Mutations in a nanobody designed against RimM

The starting design is a nanobody whose three CDR loops lie against ribosome maturation factor RimM from Bacillota. All structures and binding effects described here are computed predictions, not experimental measurements.

Target sequence: MEKRIKVGKITSTHGVKGEVKVYPLTDFPARFNKGNKVYLGEEQLTIERSRPQKNLFILKFAGFDNINDILKFKDKYLEIDKEQLVPLEEGEYYIFDIIDCEVYDDSDNLIGVVTSVFSTGSNDVYVVKGENKEYLIPAIESVISSVDIESKKITITPIAGLLE

Starting binder: DVQLVESGGGLVQPGGSLRLSCAASGRTSSIHIQGWFRQAPGKEREFIGAIVVSSHFVYYALSEKGRFTISRDNSKNTLYLQMNSLRPEDTAVYYCAADSKTPRYYKGLDYWGQGTLVTVSS

Predicted complex (target, then binder):
């Protein structure tokens, strides 16, 4: 079985009719639309109702109508199979494909390894852990020369101030 | 969990300066990256910059013109935004955000403050 992808964390119950509060771990909020399927442990659940609430979603799963049915779900993760991933636009990458990539400069020197990614709203930023330092590398065309997710290798063109 | 509280906002005249603070509490040792964002009325949230807590390395948004400086006092778990040469266009609610050391499977930041209002007007 291929490794599953976490897309949300159940933080608490909501009301008494089987709703839960879910903190999203996905940049694709339509993941939680009515009718979509997610895993909770080995069990596949169908989302019956979904609505946003601030930085959370209020979800209801089909067949789980009472607070007593869902108390055991608190603090557990909602997951999907790899096949449920949304197709990416050209030049976009899933975080799990970028994490652990080795990052090299244009002279083939190892800068470090990507440990996390965050979005500014305008571009992604790769957090790269080097031997003695961590870097924030903007994932933009002028900086990223190539990405090879199969070999886990990223090559950058450093611009002034990028690396120190 | 981590809680973030911004302060230092207020009314300031054009050309003035203001320093915003973001105090972190809770599981603060888990914080890896913090950043500043802002949102002007009727506009989308805009990234200002981010700092790596351990190294103090700062990445500023490409649009940043050098008027703002990000720093952090790790002993106080407090992030700062020093804003100089303020203009009416800088009027916005300013938010701090933080990310944990645990690898994430999404690009959003884990924790957000409530925001502090900065108004730049004569």
């Amino acid at each position: 079985m291929e490794k599953r992808i976490k897309v949300g964390k159940i933080t608490s119950t909501h009301g008494v009719k089987g709703e839960v509060k879910v903190y999203p771990l996905t940049d694709f909020p339509a993941r939680f639309n009515k009718g979509n399927k997610v895993y909770l442990g080995e069990e596949q659940l169908t989302i019956e109702r979904s609505r946003p609430q601030k930085n959370l979603f209020i979800l209801k799963f089909a067949g789980f109508d009472n607070i007593n049915d869902i108390l055991k779900f608190k603090d557990k993760y909602l997951e999907i199979d790899k096949e449920q991933l949304v197709p990416l636009e050209e030049g976009e990458y899933y975080i799990f494909d970028i994490i652990d990539c080795e990052v090299y400069d244009d002279s083939d020197n190892l800068i470090g390894v990507v440990t996390s990614v965050f979005s500014t709203g305008s571009n992604d930023v790769y957090v790269v852990k080097g031997e003695n330092k961590e870097y924030l590398i903007p994932a933009i065309e002028s900086v990223i020369s190539s990405v090879d997710i199969e070999s886990k290798k990223i090559t950058i063109t450093p611009i002034a101030g990028l690396l120190e | 969990d981590v809680q973030l509280v911004e302060s230092g906002g207020g009314l300031v005249q054009p050309g003035g300066s203001l320093r915003l603070s973001c105090a972190a509490s809770g599981r603060t040792s888990s914080i890896h990256i913090q950043g500043w964002f802002r949102q002007a009325p009727g506009k989308e949230r805009e990234f200002i910059g981010a700092i790596v807590v351990s190294s103090h390395f700062v990445y500023y948004a490409l649009s940043e013109k050098g008027r703002f400086t990000i720093s952090r006092d790790n002993s106080k778990n407090t992030l700062y935004l020093q804003m100089n040469s303020l203009r009416p266009e800088d009027t916005a609610v300013y938010y701090c955000a933080a990310d944990s050391k645990t690898p994430r499977y999404y690009k959003g930041l884990d924790y957000w403050g409530q925001g502090t209002l900065v108004t730049v007007s004569s």

Numbering is sequential along each chain and follows no antibody scheme. Binder I33, F47, A50 and L109 surround F118 on a target strand, CDR2 covers target E134 to P138, and CDR3 reaches target Y23 to D27. Each mutant is built on and compared with the template, meaning the best design so far.

The first mutant combines R104E and K107L in CDR3. R104 hydrogen-bonds to the target V117 backbone, while K107 lies against target D27, I95, F118 and S119 and forms a salt bridge with D124. Predicted engagement of the target wanes. No reliable pose emerges; losing positive charge near acidic residues may contribute, but the mutations' effects cannot be separated.

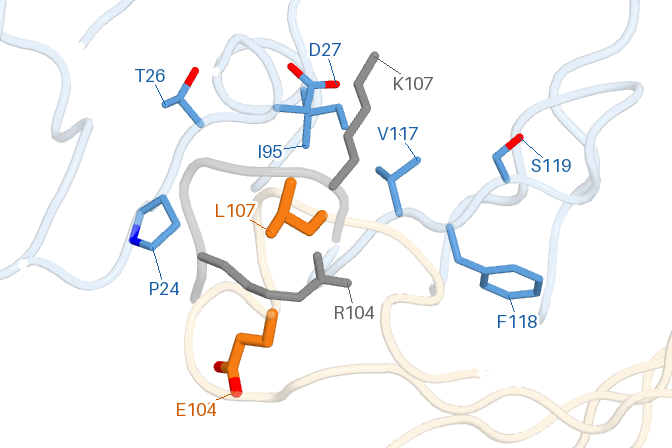
R104E and K107L near target D27, V117 and F118, with old side chains gray, new ones orange and target residues blue. In every panel, a dashed line is a polar contact in that particular model; the text goes by what most predictions agree on, which may be fewer bonds.

Y106Q replaces a CDR3 tyrosine that hydrogen-bonds to target Y23 and rests on L25, T26 and D27. Modelled affinity decreases relative to the template. The mutant's placement is uncertain, though the ring may help seat this version of CDR3.

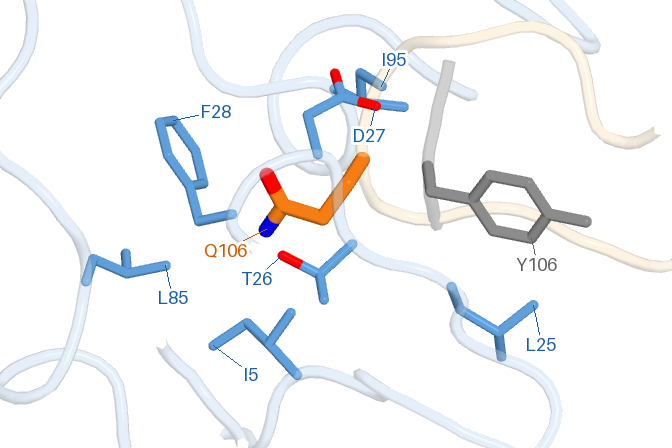
Y106Q near target L25, T26 and D27.

Y59I and L109T alter a CDR2 contact with target V125, L136 and P138 and a CDR3 contact with target F118. For this pair, the model expects binding to fall sharply. The complex is poorly defined, perhaps because two hydrophobic contacts shrink at once.

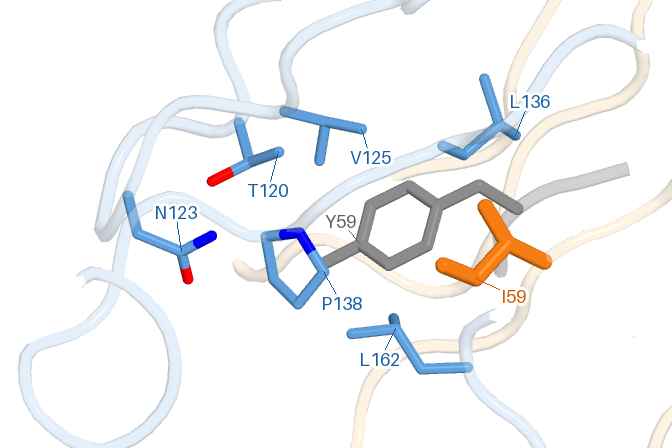
Y59I near target V125, L136 and P138.

The next mutant pairs A50Y with S54R in CDR2, where A50 touches target F118 and S54 hydrogen-bonds to target E134. The pair is expected to weaken binding greatly. No dependable pose results. Tyrosine may crowd F118, although the arginine could also be responsible.

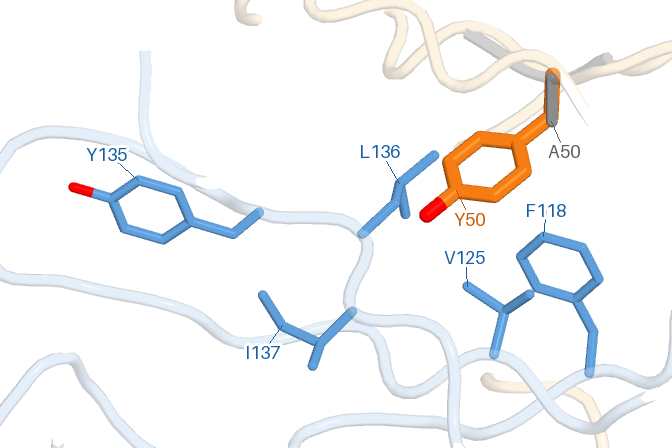
A50Y laid onto the template's pose, near target F118, V125 and L136.

Y59L alone replaces the ring lying on target V125, L136 and P138. Predicted engagement intensifies markedly, and this mutant becomes the template. Leucine keeps the same partners, while binder F57 gains target L163 and binder F47 leaves target F118. Leucine's particular shape probably fits this nonpolar patch better than tyrosine's ring.

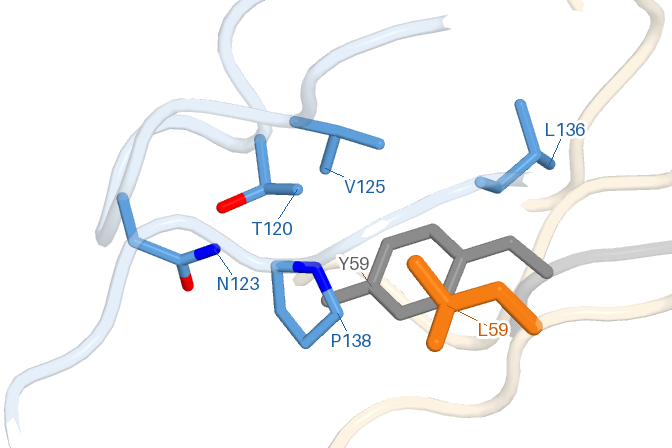
Y59L against target V125, L136 and P138.

L59Y returns tyrosine to that patch, while K107G removes the lysine paired with target D124. Computed affinity drops far below the template's. The new contacts cannot be assigned, but the reversion presumably gives up leucine's advantage, and glycine may loosen CDR3.

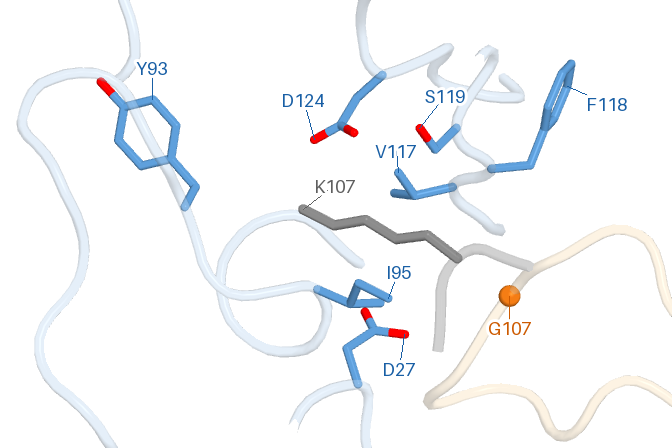
K107G laid onto the template's pose, near target D27, S119 and D124.

D99I and L109F change CDR3, where D99 has no stable target contact and L109 touches target F118. The model expects binding to rise, and both mutations join the template. Both new side chains contact F118, while binder F37 loses target T120. Fuller nonpolar cover of the F118 ring is a plausible cause, with neither mutation isolated.

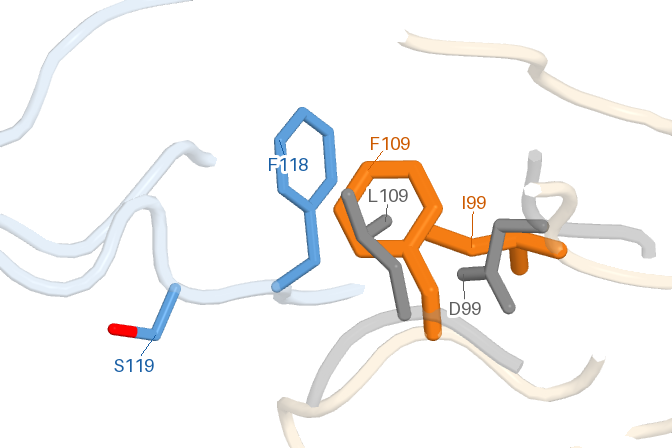
D99I and L109F beside target F118 and S119.

H32F replaces a CDR1 histidine hydrogen-bonded to target E134, and L59Y replaces the leucine on target V125, L136 and P138. Together they are expected to weaken binding. F32 touches target V127 instead, and Y59 keeps the patch. Binder F47 regains target F118, but binder F57 loses target L162 and L163. The reversion could explain the decline, so the cost of the lost hydrogen bond is unclear.

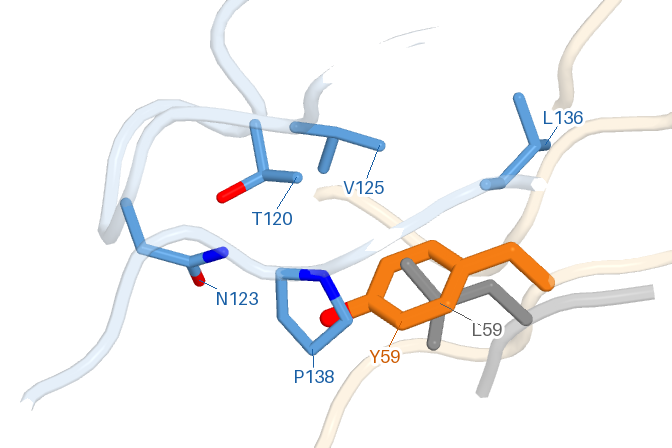
L59Y against target V125, L136 and P138.

I33Q puts an amide in CDR1 where isoleucine contacts target F118 and V127. Predicted engagement wanes steeply. The mutant has no well-defined pose, and the likely reason is that a polar group suits this hydrophobic surface poorly.

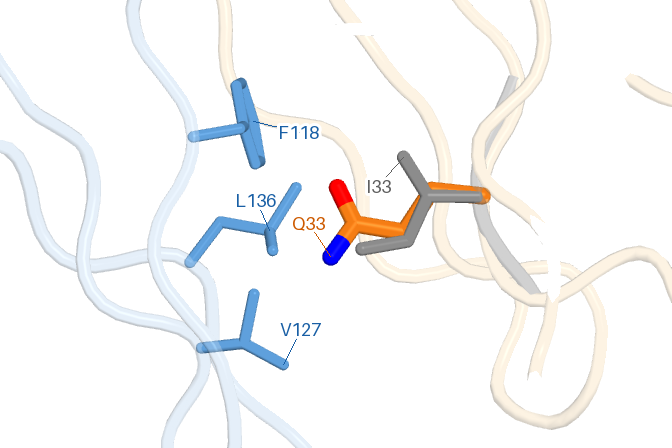
I33Q laid onto the template's pose, near target F118, V127 and L136.

S55A and Y106N alter residues that only graze the target in this template, the first at E134 and the second around Y23 to D27, I95 and V117. Modelled affinity roughly matches the template's, and neither is kept. Both contacts remain faint, and binder F57 loses target K133. The tyrosine apparently contributes less here than in the starting design.

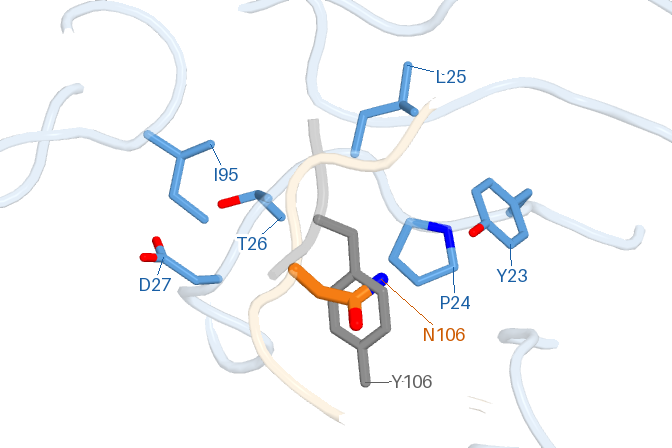
Y106N near target Y23, P24, D27 and I95.

K107Q and G108T change adjacent CDR3 residues. K107 now forms salt bridges with target D27 and D124 and a backbone hydrogen bond with S119, while G108 has no lasting contact. The model expects binding to rise, and this mutant becomes the template. The pose shifts: Q107 rests on target S116, and both Q107 and binder Y105 pair their backbones with target V117. Y105 also gains target I99, binder S55 gains target K133, and binder I33 leaves target V127. The backbone pairing may outweigh the lost salt bridges, and T108, though without a steady contact, could help shape the loop.

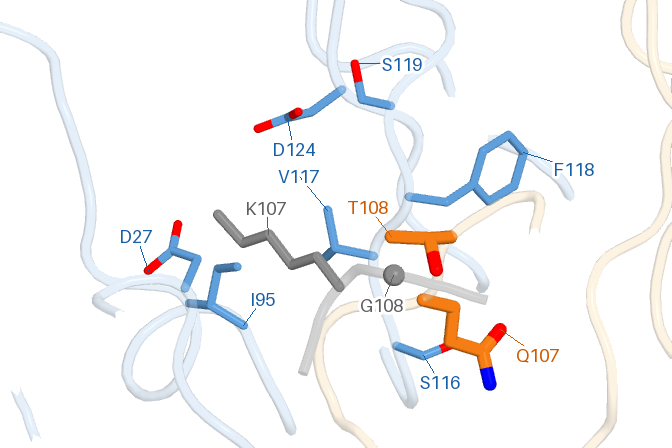
K107Q and G108T near target D27, S116, V117 and D124.

P103M and R104Q replace a CDR3 proline that brushes target L25 and an arginine now lying on target Y23, P24 and N55. They are expected to leave binding about as is, and the template stays. M103 makes no stable contact and Q104 keeps only P24, suggesting that this edge of the interface adds little.

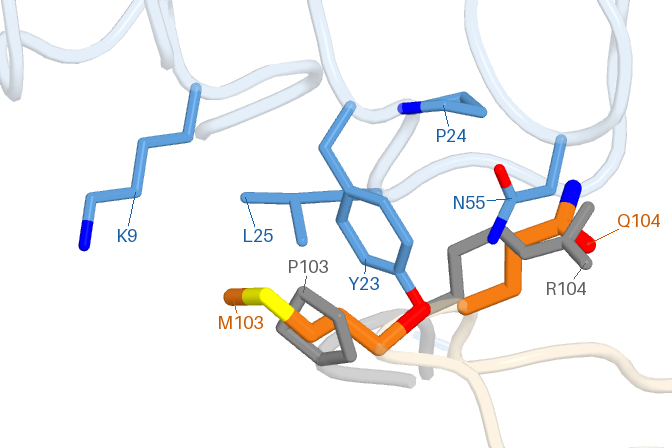
P103M and R104Q near target Y23, P24, L25 and N55.

R104H changes the same arginine, and F109S removes a ring from target F118. Predicted engagement wanes severely. Neither new residue holds a contact; binder Y106 also loses F118, and binder S55 loses target K133. Since position 104 tolerates glutamine, uncovering F118 is the likelier cause.

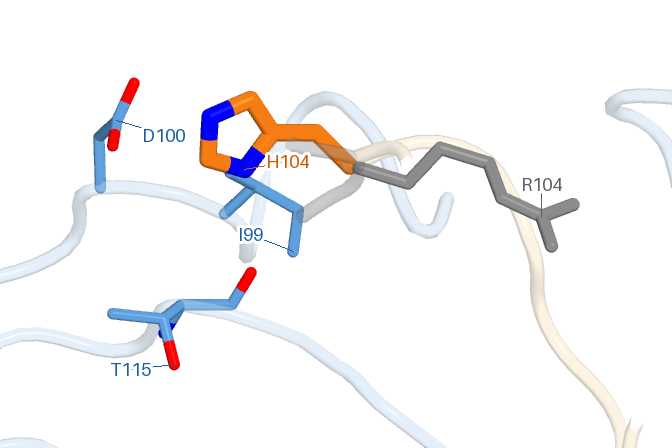
R104H, with the template laid onto the mutant's pose, near target I99, D100 and T115.

F57Y adds a hydroxyl to the CDR2 ring lying on target K133 to L136 and L162 to E164. Computed affinity is about level with the template's, so F57 stays. Tyrosine hydrogen-bonds to the target backbone at L136 and L162 but leaves L163 and E164, and binder S55 loses its bond to the target E134 backbone. These gains and losses may cancel.

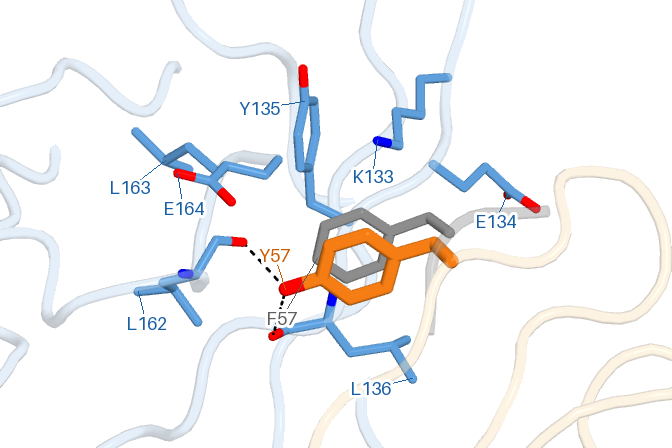
F57Y among target Y135, L136, L162 and L163.

V52W enlarges a CDR2 valine touching target E134 and L136, and R104T shortens the arginine on target Y23, P24 and N55. The model expects binding to fall substantially. W52 spreads onto target V127, V128 and Y135, while T104 touches Y23 and bonds to the P24 backbone. Binder H32 loses its hydrogen bond to E134, and binder S55 switches from that residue's backbone to its side chain. The bulky indole may disturb this polar network, although its effect is not isolated.

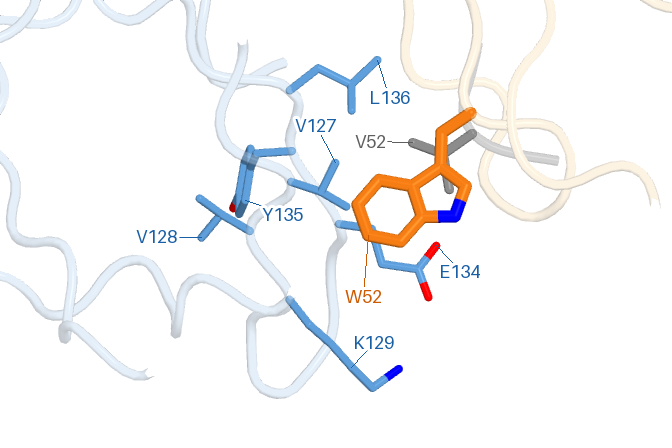
V52W against target V127, V128, E134 and L136.

Y105R replaces a CDR3 tyrosine that touches target L25 and I99 and pairs with the V117 backbone. It is expected to leave binding essentially unchanged and is not kept. Arginine loses L25, retains the other contacts and hydrogen-bonds to the target T115 backbone. The main chain probably matters more here than the side chain.

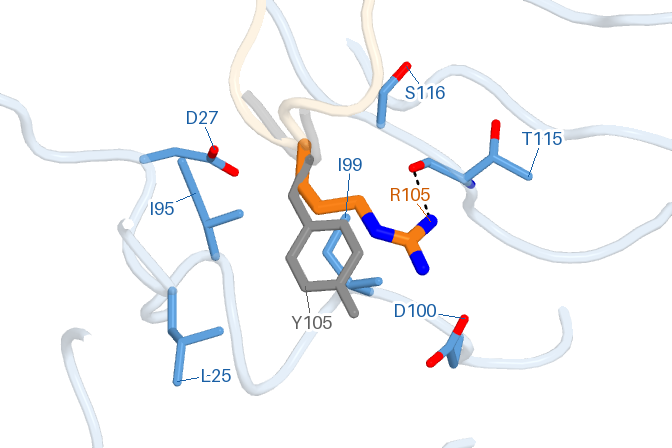
Y105R near target L25, I99 and T115.

S55R replaces a CDR2 serine that touches target K133 and bonds to the E134 backbone, while F109T replaces the ring on target F118. Predicted engagement wanes greatly. No trustworthy pose is available. The result fits a need for nonpolar bulk at binder position 109, though arginine beside K133 could also be repelled.

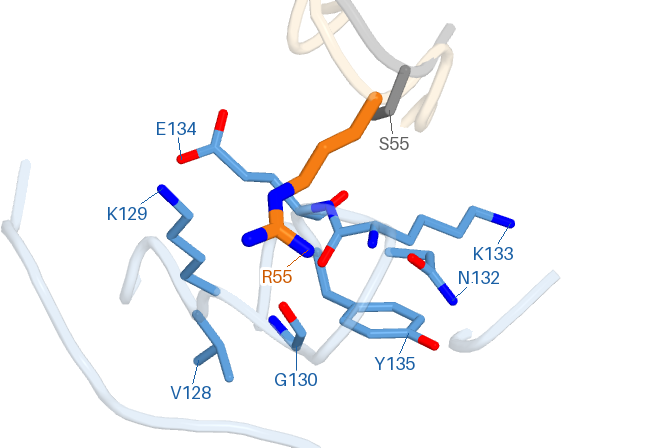
S55R laid onto the template's pose, near target K129, K133 and E134.

Y106V trims the tyrosine now lying on target D27, I95, V117 and F118. Modelled affinity approximately matches that of the template, which is retained. Valine keeps only D27 and I95, so the ring appears dispensable in this pose.

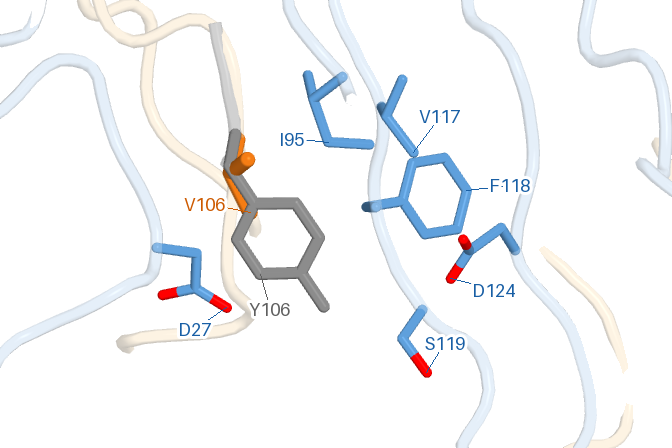
Y106V near target D27, I95, V117 and F118.

The best design overall carries Y59L, D99I, K107Q, G108T and L109F. It has a confidently modelled interface and is predicted to bind far better than the starting design.

Final binder: DVQLVESGGGLVQPGGSLRLSCAASGRTSSIHIQGWFRQAPGKEREFIGAIVVSSHFVLYALSEKGRFTISRDNSKNTLYLQMNSLRPEDTAVYYCAAISKTPRYYQTFDYWGQGTLVTVSS

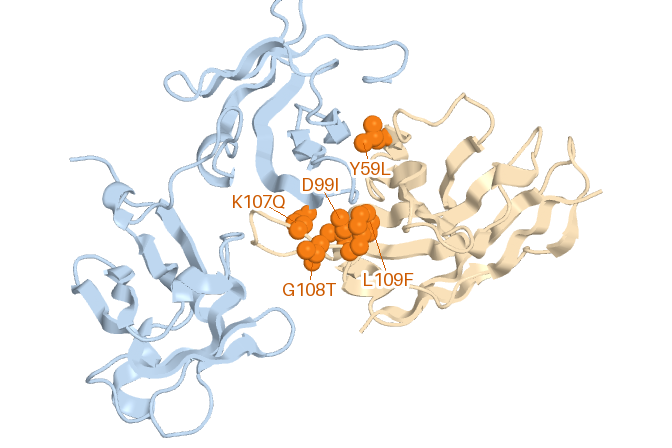
The final complex, with the target pale blue, the binder pale orange and side chains that differ from the start as orange spheres.

The predictions favor a binder that covers target F118 with hydrophobic side chains, here binder I33, I99 and F109, and that sets leucine rather than tyrosine at position 59 against target V125, L136 and P138. Nearby, they favor a compact residue at binder position 52 and accept either phenylalanine or tyrosine at 57, with binder H32 and S55 hydrogen-bonding to target E134. In CDR3 they favor Q107 with T108, an arrangement in which binder positions 105 and 107 pair with the target V117 backbone and positions 103 to 106 tolerate several substitutions. The clearest thing to avoid is a polar residue such as glutamine at binder position 33. Small polar residues at 109 and bulky ones at 50 or 52 also appear unfavorable, although that evidence comes only from paired mutations.